# A nanobody against the nitrite reductase small subunit

The starting design is a 121-residue nanobody (VHH), modelled against the small subunit of nitrite reductase (NAD(P)H) from Pseudomonadota. The structures and outcomes described here come from a structural model, so they are plausible predictions that no experiment has checked.

Target sequence: MTEWVKVCSKSELPDDSGVGALVHGHQIALFYQAELDRVFAIDNHDPVMDANVICHGIIGDLKGQWVVASPLLKQHYNLETGQCLEKSELRLRVWPVRVCQDQIEVQWAGA

Starting design: QVQLQESGGGLVQAGGSLRLSCAASGTLSNIFLMGWYRQAPGKEREFVAAIFRDGFTVYADSVKGRFTISRDNAKNTVYLQMNSLKPEDTAVYYCAVEKPTGRPPETDEYWGQGTQVTVSS

This is the structural model for those sequences.
Amino acid sequence: MTEWVKVCSKSELPDDSGVGALVHGHQIALFYQAELDRVFAIDNHDPVMDANVICHGIIGDLKGQWVVASPLLKQHYNLETGQCLEKSELRLRVWPVRVCQDQIEVQWAGA
Amino acid sequence: QVQLQESGGGLVQAGGSLRLSCAASGTLSNIFLMGWYRQAPGKEREFVAAIFRDGFTVYADSVKGRFTISRDNAKNTVYLQMNSLKPEDTAVYYCAVEKPTGRPPETDEYWGQGTQVTVSS
Repeated sequence: MTEWVKVCSKSELPDDSGVGALVHGHQIALFYQAELDRVFAIDNHDPVMDANVICHGIIGDLKGQWVVASPLLKQHYNLETGQCLEKSELRLRVWPVRVCQDQIEVQWAGA
Repeated sequence: QVQLQESGGGLVQAGGSLRLSCAASGTLSNIFLMGWYRQAPGKEREFVAAIFRDGFTVYADSVKGRFTISRDNAKNTVYLQMNSLKPEDTAVYYCAVEKPTGRPPETDEYWGQGTQVTVSS
């Protein structure tokens, strides 16, 4: 069973900066990429750092992919798939996201 | 270019405390985060604690509740207060800073020389 969960207004997302959000007890990092006019939703937990720090990362285009660089640049995660570029066995969860009347919603499907 | 100088390491008995300092100099605009890593002989370097530009702090689970990171922005210095030290905390502790380049997601990383912390039983 899936649902769309309201998380914040679009005006609360700075250009190219991340915001952490809590959805059903799970921390999700949200990013607005202004060049694409697009919002991404990805797990806030970095398993390599074992910390909820992805929302503090820097997003950018790397090797033709839009990625988030975890702090101190140990890992880059693809914002569409969650795939770690450096460690093929690591993948962060990503969520569908939409903007509905200036509200950002994340599609939650559970664990 | 950023230069980092750590201090405050040493030998301490288990249960004791030490305070590490890391003074940053050079081109300090746009420092994204400052933090501490440590490396014991024969082990990989591991994350200890970091403080972000906005003051958000993050700690490795192994040090939560015992270590506290703080920053003095006027002095461009970050501190690591280490309490209730255990022999497992023995390592070389490195200060690091991360600065964005003009080409996101690229950053430059700067590391100190390291300071030895030895915790005896």

Numbering is sequential along each chain and follows no antibody scheme.

The starting interface is mostly hydrophobic. In CDR1, Phe32 rests on target Ile58 and Leu33 on target Pro71 and Leu72. In CDR2, Phe52, Phe56 and Val58 together cover target Val53, His56 and Pro71. CDR3 sets Pro100 against target Ile58, and Pro105 against the strands bearing target Ile58, Gly60 and Val67. In the framework, Phe47 meets target Met49, and Asp61 lies near the like-charged target Asp50.

## Pro104→Gly and Pro105→Gly

Both mutations are in CDR3, where Pro104 skims the target strand from Ile58 to Asp61 and Pro105 sits on target Ile58, Gly60 and Val67. The variant underperforms the starting design by a wide margin in silico. It has no reliable placement on the target, probably because two glycines remove packing surface and loosen a loop that the prolines kept stiff.

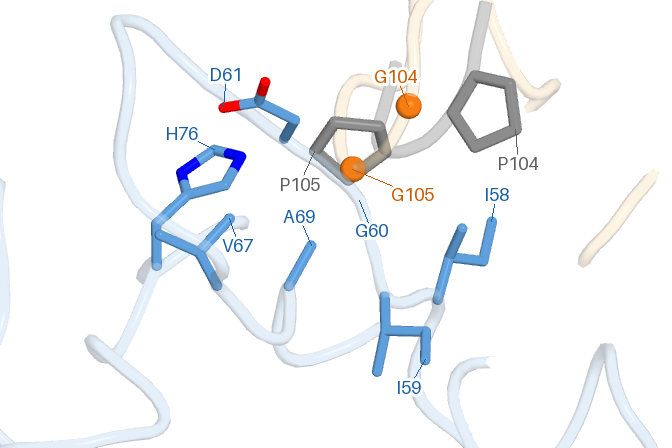
Pro104→Gly and Pro105→Gly near target Ile58, Gly60 and Val67, with old side chains in gray, new ones in orange and target residues in blue. Each close-up shows one of several predicted models, with close polar atoms joined by dashes; the text counts only contacts that most of the models share.

## Val58→Ile

Binder Val58, in CDR2, touches target Val53. Lengthening it to isoleucine leaves the modelled interaction about as strong as before. The new side chain also reaches target Met49, but binder Leu33, Phe52 and Pro105 each lose some packing, which may cancel the gain. The mutation is not carried forward.

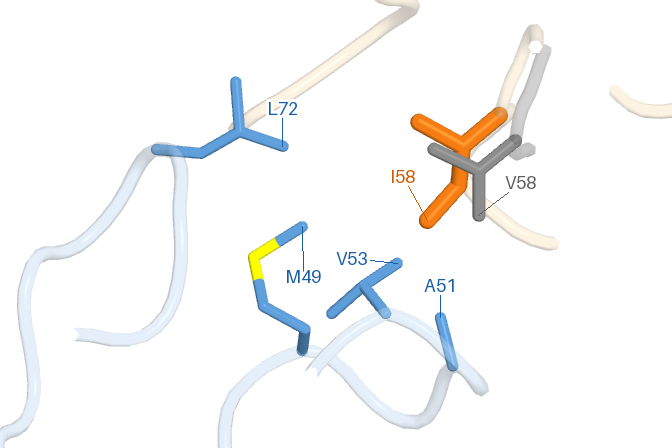
Val58→Ile beside target Met49, Ala51, Val53 and Leu72.

## Phe56→Thr

Threonine replaces the CDR2 ring that lies against target His56. In silico, this variant matches the starting design, which stays in place. Thr56 still meets the histidine, and binder Pro105 picks up target His76. The contact at position 56 apparently does not need an aromatic ring.

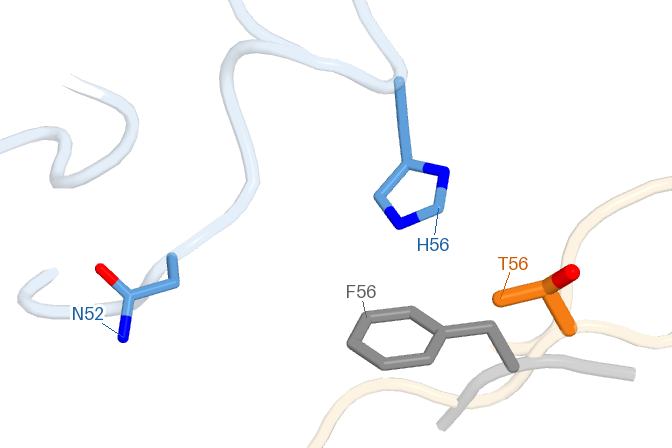
Phe56→Thr beside target Asn52 and His56.

## Phe52→Thr and Pro104→Thr

Binder Phe52 covers target Val53, His56 and Pro71, while Pro104 only grazes the target strand. With threonine at both, the modelled interaction is essentially unchanged, and neither is kept.

Both threonines make only glancing contact, and the nanobody shifts. Its Leu33 and Phe47 lose their packing, but Asp54 hydrogen-bonds to target His56, Phe56 reaches target Val53, and Arg103 forms a salt bridge with target Glu35. The tie may reflect one set of contacts replacing another.

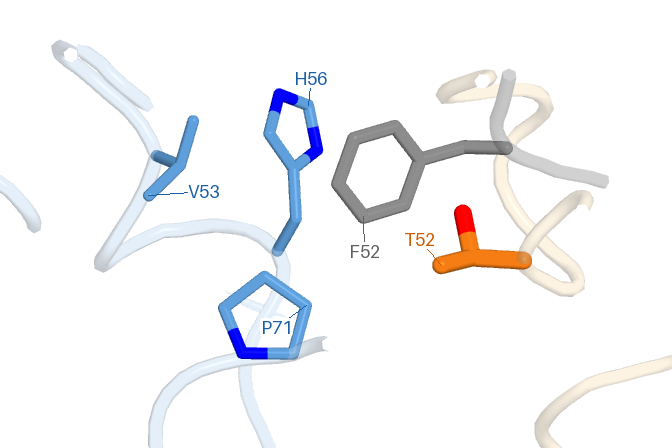
Phe52→Thr with target Val53, His56 and Pro71.

## Leu33→Gln and Phe56→Leu

Binder Leu33 rests on target Pro71 and Leu72, and Phe56 on target His56. The double mutant performs on a par with the starting design in silico and is set aside. Gln33 holds on to target Leu72 but not Pro71, and Leu56 stays on the histidine. Glutamine's methylene groups may partly stand in for leucine.

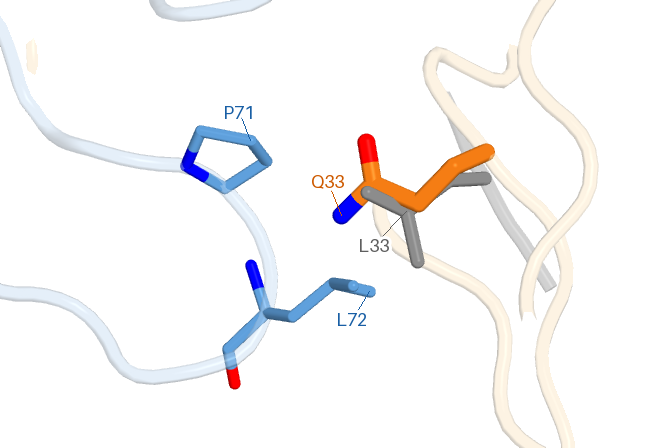
Leu33→Gln next to target Pro71 and Leu72.

## Pro105→Leu

Here Pro105, the CDR3 residue on target Ile58, Gly60 and Val67, is changed alone. The modelled interaction gets weaker, and the nanobody's position becomes uncertain. Since leucine is also hydrophobic, the result suggests that proline's compact shape or restrained backbone is what matters.

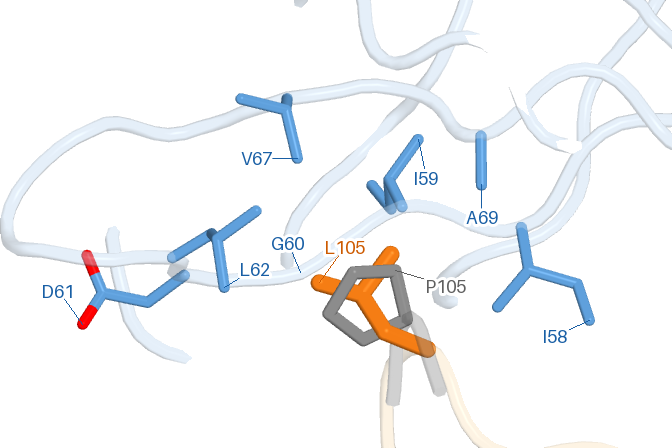
Pro105→Leu near target Ile58, Gly60, Leu62 and Val67.

## Phe56→Pro

Proline takes the place of the binder ring on target His56. The modelled interaction is neither stronger nor weaker, so the starting design stands. Pro56 only brushes the histidine, while binder Phe47 gains target Ala51 and Phe52 loses target Val53. Close packing at position 56 seems to contribute little.

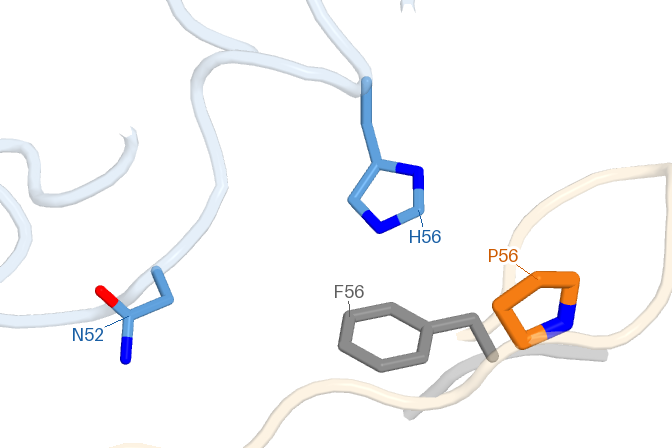
Phe56→Pro alongside target Asn52 and His56.

## Phe56→Thr and Glu98→Asp

This variant changes Phe56, on target His56, and shortens CDR3 Glu98, which lightly touches target Pro71 and Leu72. It draws level with the starting design in silico and is not adopted. Thr56 is left just within reach of the histidine, and Asp98 of target Pro71. Neither original side chain appears essential in this setting.

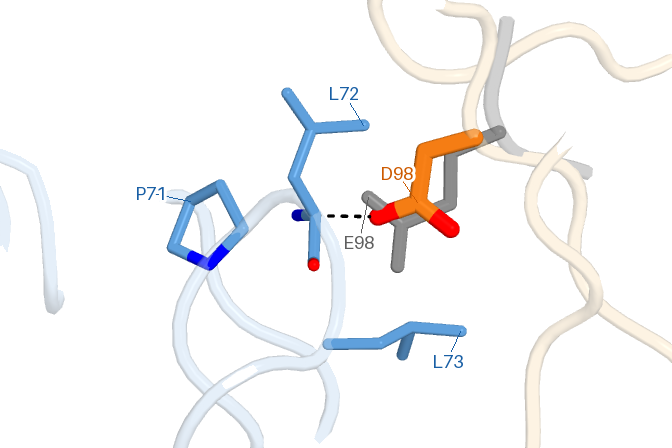
Glu98→Asp near target Pro71, Leu72 and Leu73.

## Pro105→Phe and Glu109→Ile

In CDR3, Pro105 sits on the target strands and Glu109 grazes target Leu72. With both replaced, the modelled interaction gets much weaker. No dependable pose remains from which to read contacts. A phenyl ring may be too bulky for the proline's site, though Ile109 could share the blame.

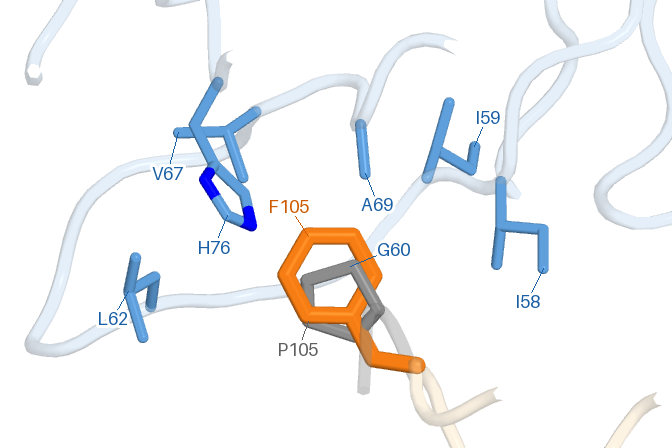
Pro105→Phe with target Ile58, Gly60, Val67 and His76.

## Val97→Tyr and Pro105→Asn

Binder Val97 has no lasting contact with the target, whereas Pro105 lies on target Ile58, Gly60 and Val67. This variant underperforms heavily in silico, and the model cannot place it with confidence. Polar asparagine is probably a poor match for that nonpolar patch, and tyrosine might also disturb the base of CDR3.

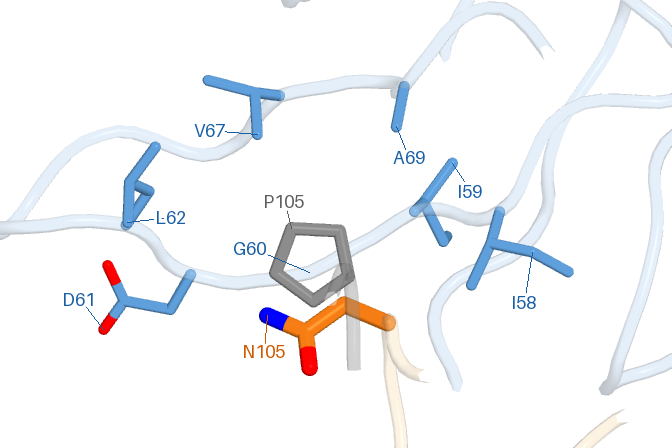
Pro105→Asn near target Ile58, Gly60 and Val67.

## Phe56→Gly and Glu106→Gln

These mutations remove the side chain on target His56 and neutralize Glu106, a CDR3 residue without a steady partner. The modelled interaction holds about level, and the starting design remains the best so far. Neither new residue keeps contact with the target, further evidence that the side chain at binder position 56 is dispensable.

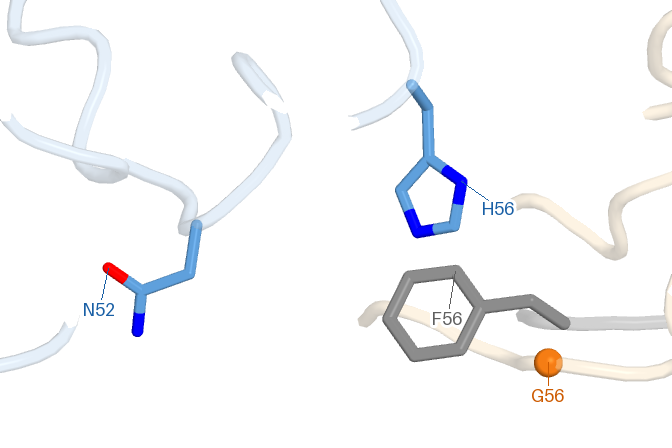
Phe56→Gly beside target Asn52 and His56.

## Glu109→Arg

This mutation reverses the charge of a CDR3 residue that only brushes target Leu72. The variant outperforms the starting design in silico and becomes the best design so far.

Arg109 donates a hydrogen bond to the backbone of target Leu72. Arginine is long and can offer hydrogens to a backbone carbonyl, which a charged glutamate cannot. That likely outweighs both its closeness to the positive target Lys74 and the loss of binder Phe52's contact with target Val53.

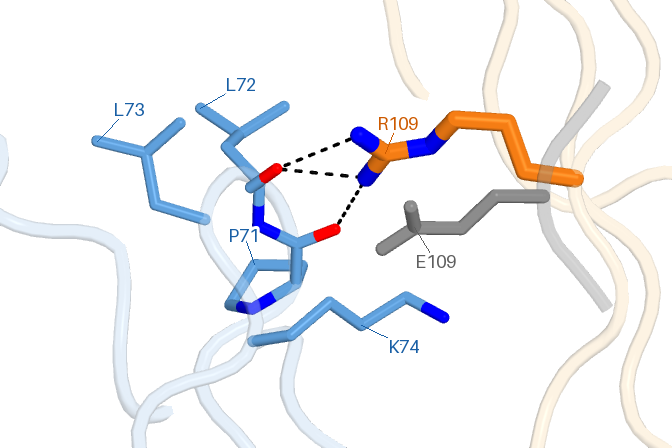
Glu109→Arg by the target stretch from Pro71 to Lys74.

## Leu33→Phe and Gly102→Pro

In the Arg109 design, binder Leu33 lies on target Pro71 and Leu72, and Gly102 makes no regular contact. Mutating both makes the modelled interaction stronger, and both changes join Arg109 in the best design so far.

Phe33 covers the same target pair, binder Phe52 gains target Leu72, and Pro102 still has no steady partner. The broader ring may fit the nonpolar loop better, or proline may stiffen CDR3 usefully. The two effects cannot be separated here.

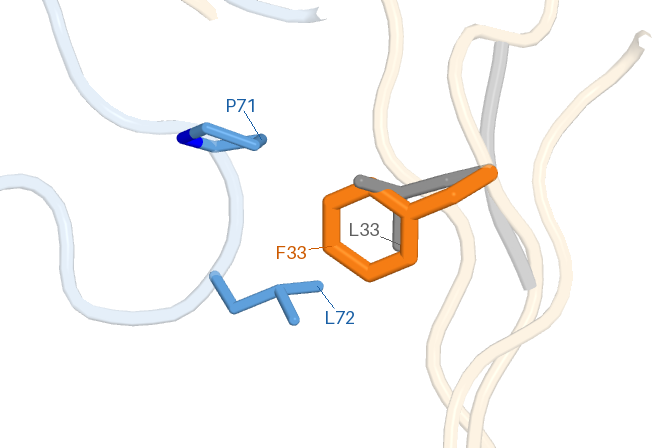
Leu33→Phe against target Pro71 and Leu72.

## Phe33→Leu and Pro105→Leu

Binder Phe33, on target Pro71 and Leu72, reverts to leucine, and Pro105, on target Ile58, Gly60 and Val67, becomes leucine too. In silico, the result underperforms the best design so far.

Leu33 reaches only target Leu72, and Leu105 trades target Ile58 for Ile59. Binder Tyr37 and Arg109 lose hydrogen bonds that they make in the parent design to the backbone of target Leu72 and Pro71, respectively. Leu105 was unfavorable alone, so the decline need not come from the reversion.

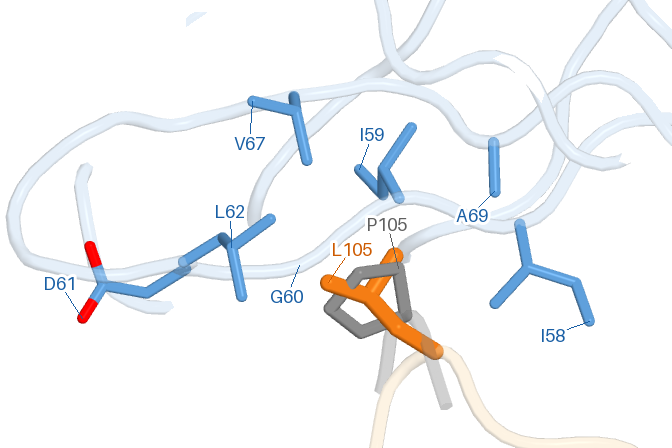
Pro105→Leu with target Ile58, Ile59, Gly60 and Val67.

## Phe33→Pro and Phe52→Met

Both binder rings lie on target Pro71 and Leu72, and Phe52 also meets target Val53 and His56 in the current model. Replacing them makes the modelled interaction far weaker. No trustworthy pose emerges. Losing both aromatic faces probably uncovers the target loop, and proline may also distort the end of CDR1.

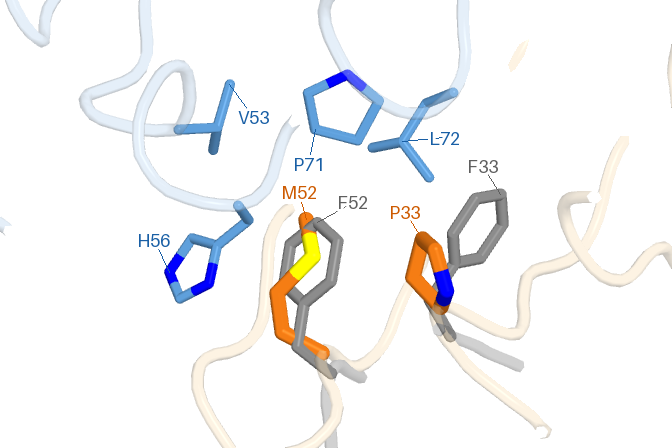
Phe33→Pro and Phe52→Met near target Val53, His56, Pro71 and Leu72.

## Pro100→Ile

In the best design so far, CDR3 Pro100 makes only slight contact with target Ile58. The isoleucine variant underperforms in silico. Ile100 does pack against that residue, but binder Phe33 loses target Pro71, Pro105 loses target Val67, and Asp54 loses its hydrogen bond to target His56. One closer contact seems to cost the fit elsewhere, perhaps because proline helps shape the loop.

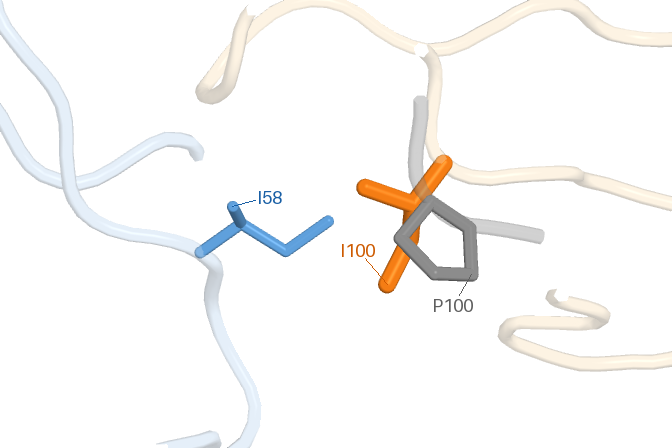
Pro100→Ile beside target Ile58.

## Pro104→Ile and Pro105→Ala

Binder Pro104 skirts the target strand, next to Pro105 on target Ile58, Gly60 and Val67. The modelled interaction weakens sharply when they become isoleucine and alanine.

Ile104 stays peripheral. Ala105 gains a backbone hydrogen bond to target His76 but packs only against target Gly60. Binder Phe33 also loses target Pro71, and Asp54 its bond to target His56. Alanine is probably too small to span the patch, and losing both prolines may slacken CDR3.

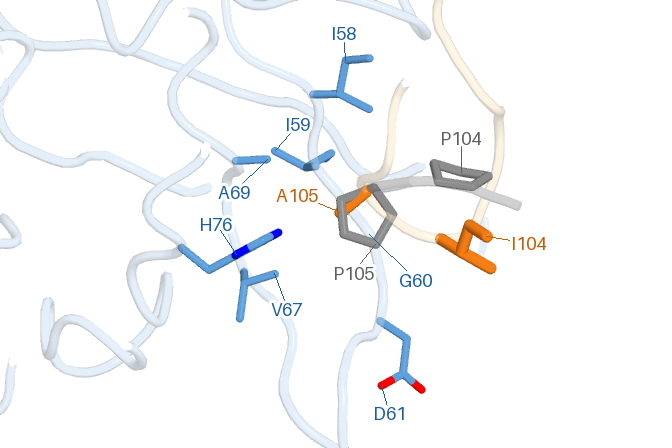
Pro104→Ile and Pro105→Ala near target Ile58, Gly60, Asp61, Val67 and His76.

## Phe52→Gly

Glycine removes the CDR2 ring that bridges target Val53, His56, Pro71 and Leu72. Compared with the best design so far, the modelled interaction gets weaker.

Gly52 has no stable contact. Binder Pro100 settles on target Ile58, but Pro105 loses target Val67 and Arg109 its hydrogen bond to target Pro71. The ring likely supports this pose; the earlier tolerance of threonine came with a second mutation and a shifted pose.

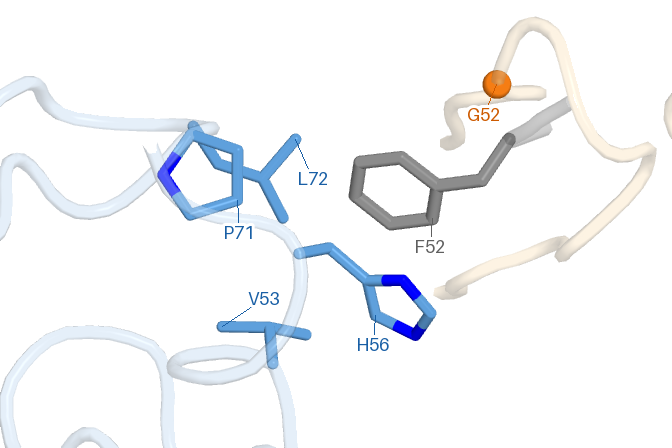
Phe52→Gly with target Val53, His56, Pro71 and Leu72.

## Phe32→Leu and Glu98→Asp

Binder Phe32 rests on target Ile58, and Glu98 by now forms a salt bridge with target Lys74. With both side chains made smaller, the variant outperforms the best design so far in silico, and both mutations are kept.

Leu32 and Asp98 preserve those contacts, and binder Pro100 now packs against target Ile58. Smaller residues may let the loops settle closer. Asp98 brought no gain earlier, alongside Thr56 and without the salt bridge, but that setting differs too much to give Leu32 the credit.

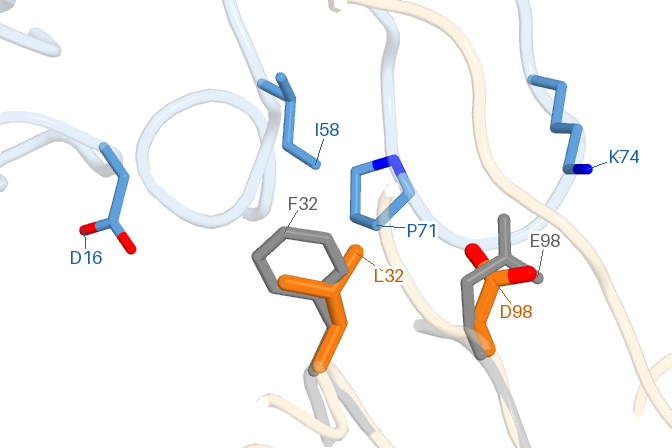
Phe32→Leu and Glu98→Asp with target Asp16, Ile58, Pro71 and Lys74.

## The final design

The best design overall carries Phe32→Leu, Leu33→Phe, Glu98→Asp, Gly102→Pro and Glu109→Arg. It far outperforms the starting design in silico, and its interface is predicted with confidence.

Final sequence: QVQLQESGGGLVQAGGSLRLSCAASGTLSNILFMGWYRQAPGKEREFVAAIFRDGFTVYADSVKGRFTISRDNAKNTVYLQMNSLKPEDTAVYYCAVDKPTPRPPETDRYWGQGTQVTVSS

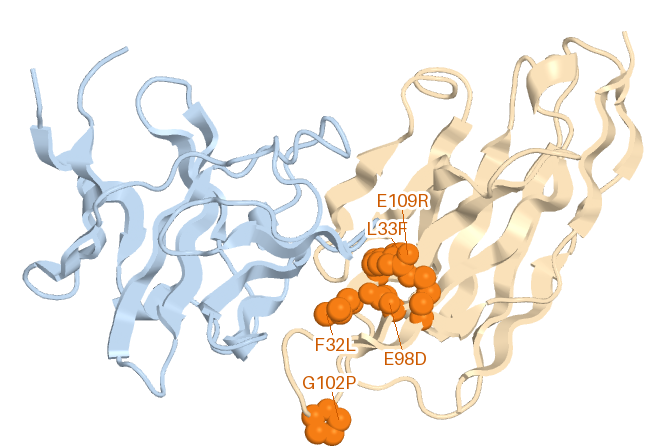
The whole final complex, with the target in pale blue, the binder in pale orange and side chains that differ from the start as orange spheres.

## What this target wants from a binder

The predictions favor a hydrophobic cradle around target Pro71 and Leu72. Aromatic rings at binder positions 33 and 52 cover both residues, while Phe47, Ala50 and Val58 close in on the leucine. Hydrogen-bond donors, binder Tyr37 and Arg109, engage the same loop's backbone. Arg109 is the only mutation shown to help on its own.

At the patch formed by target Ile58, Gly60 and Val67, the predictions favor compact, rigid packing: proline at binder positions 100 and 105, with a nonpolar residue such as leucine at 32. Polar contacts complete the modelled interface. Binder Asp98 and Thr107 engage target Lys74, binder Arg53 pairs with target Asp16, and binder Asp54 hydrogen-bonds to target His56, though their separate contributions are untested.

The clearest thing to avoid is replacing binder Pro105, since every variant lacking it underperforms in silico. The predictions also disfavor isoleucine at 100, glycine at 52, and replacing the rings at 33 and 52 together. In the starting design, binder position 56 accepts very different residues and position 58 accepts isoleucine, with no predicted gain from either.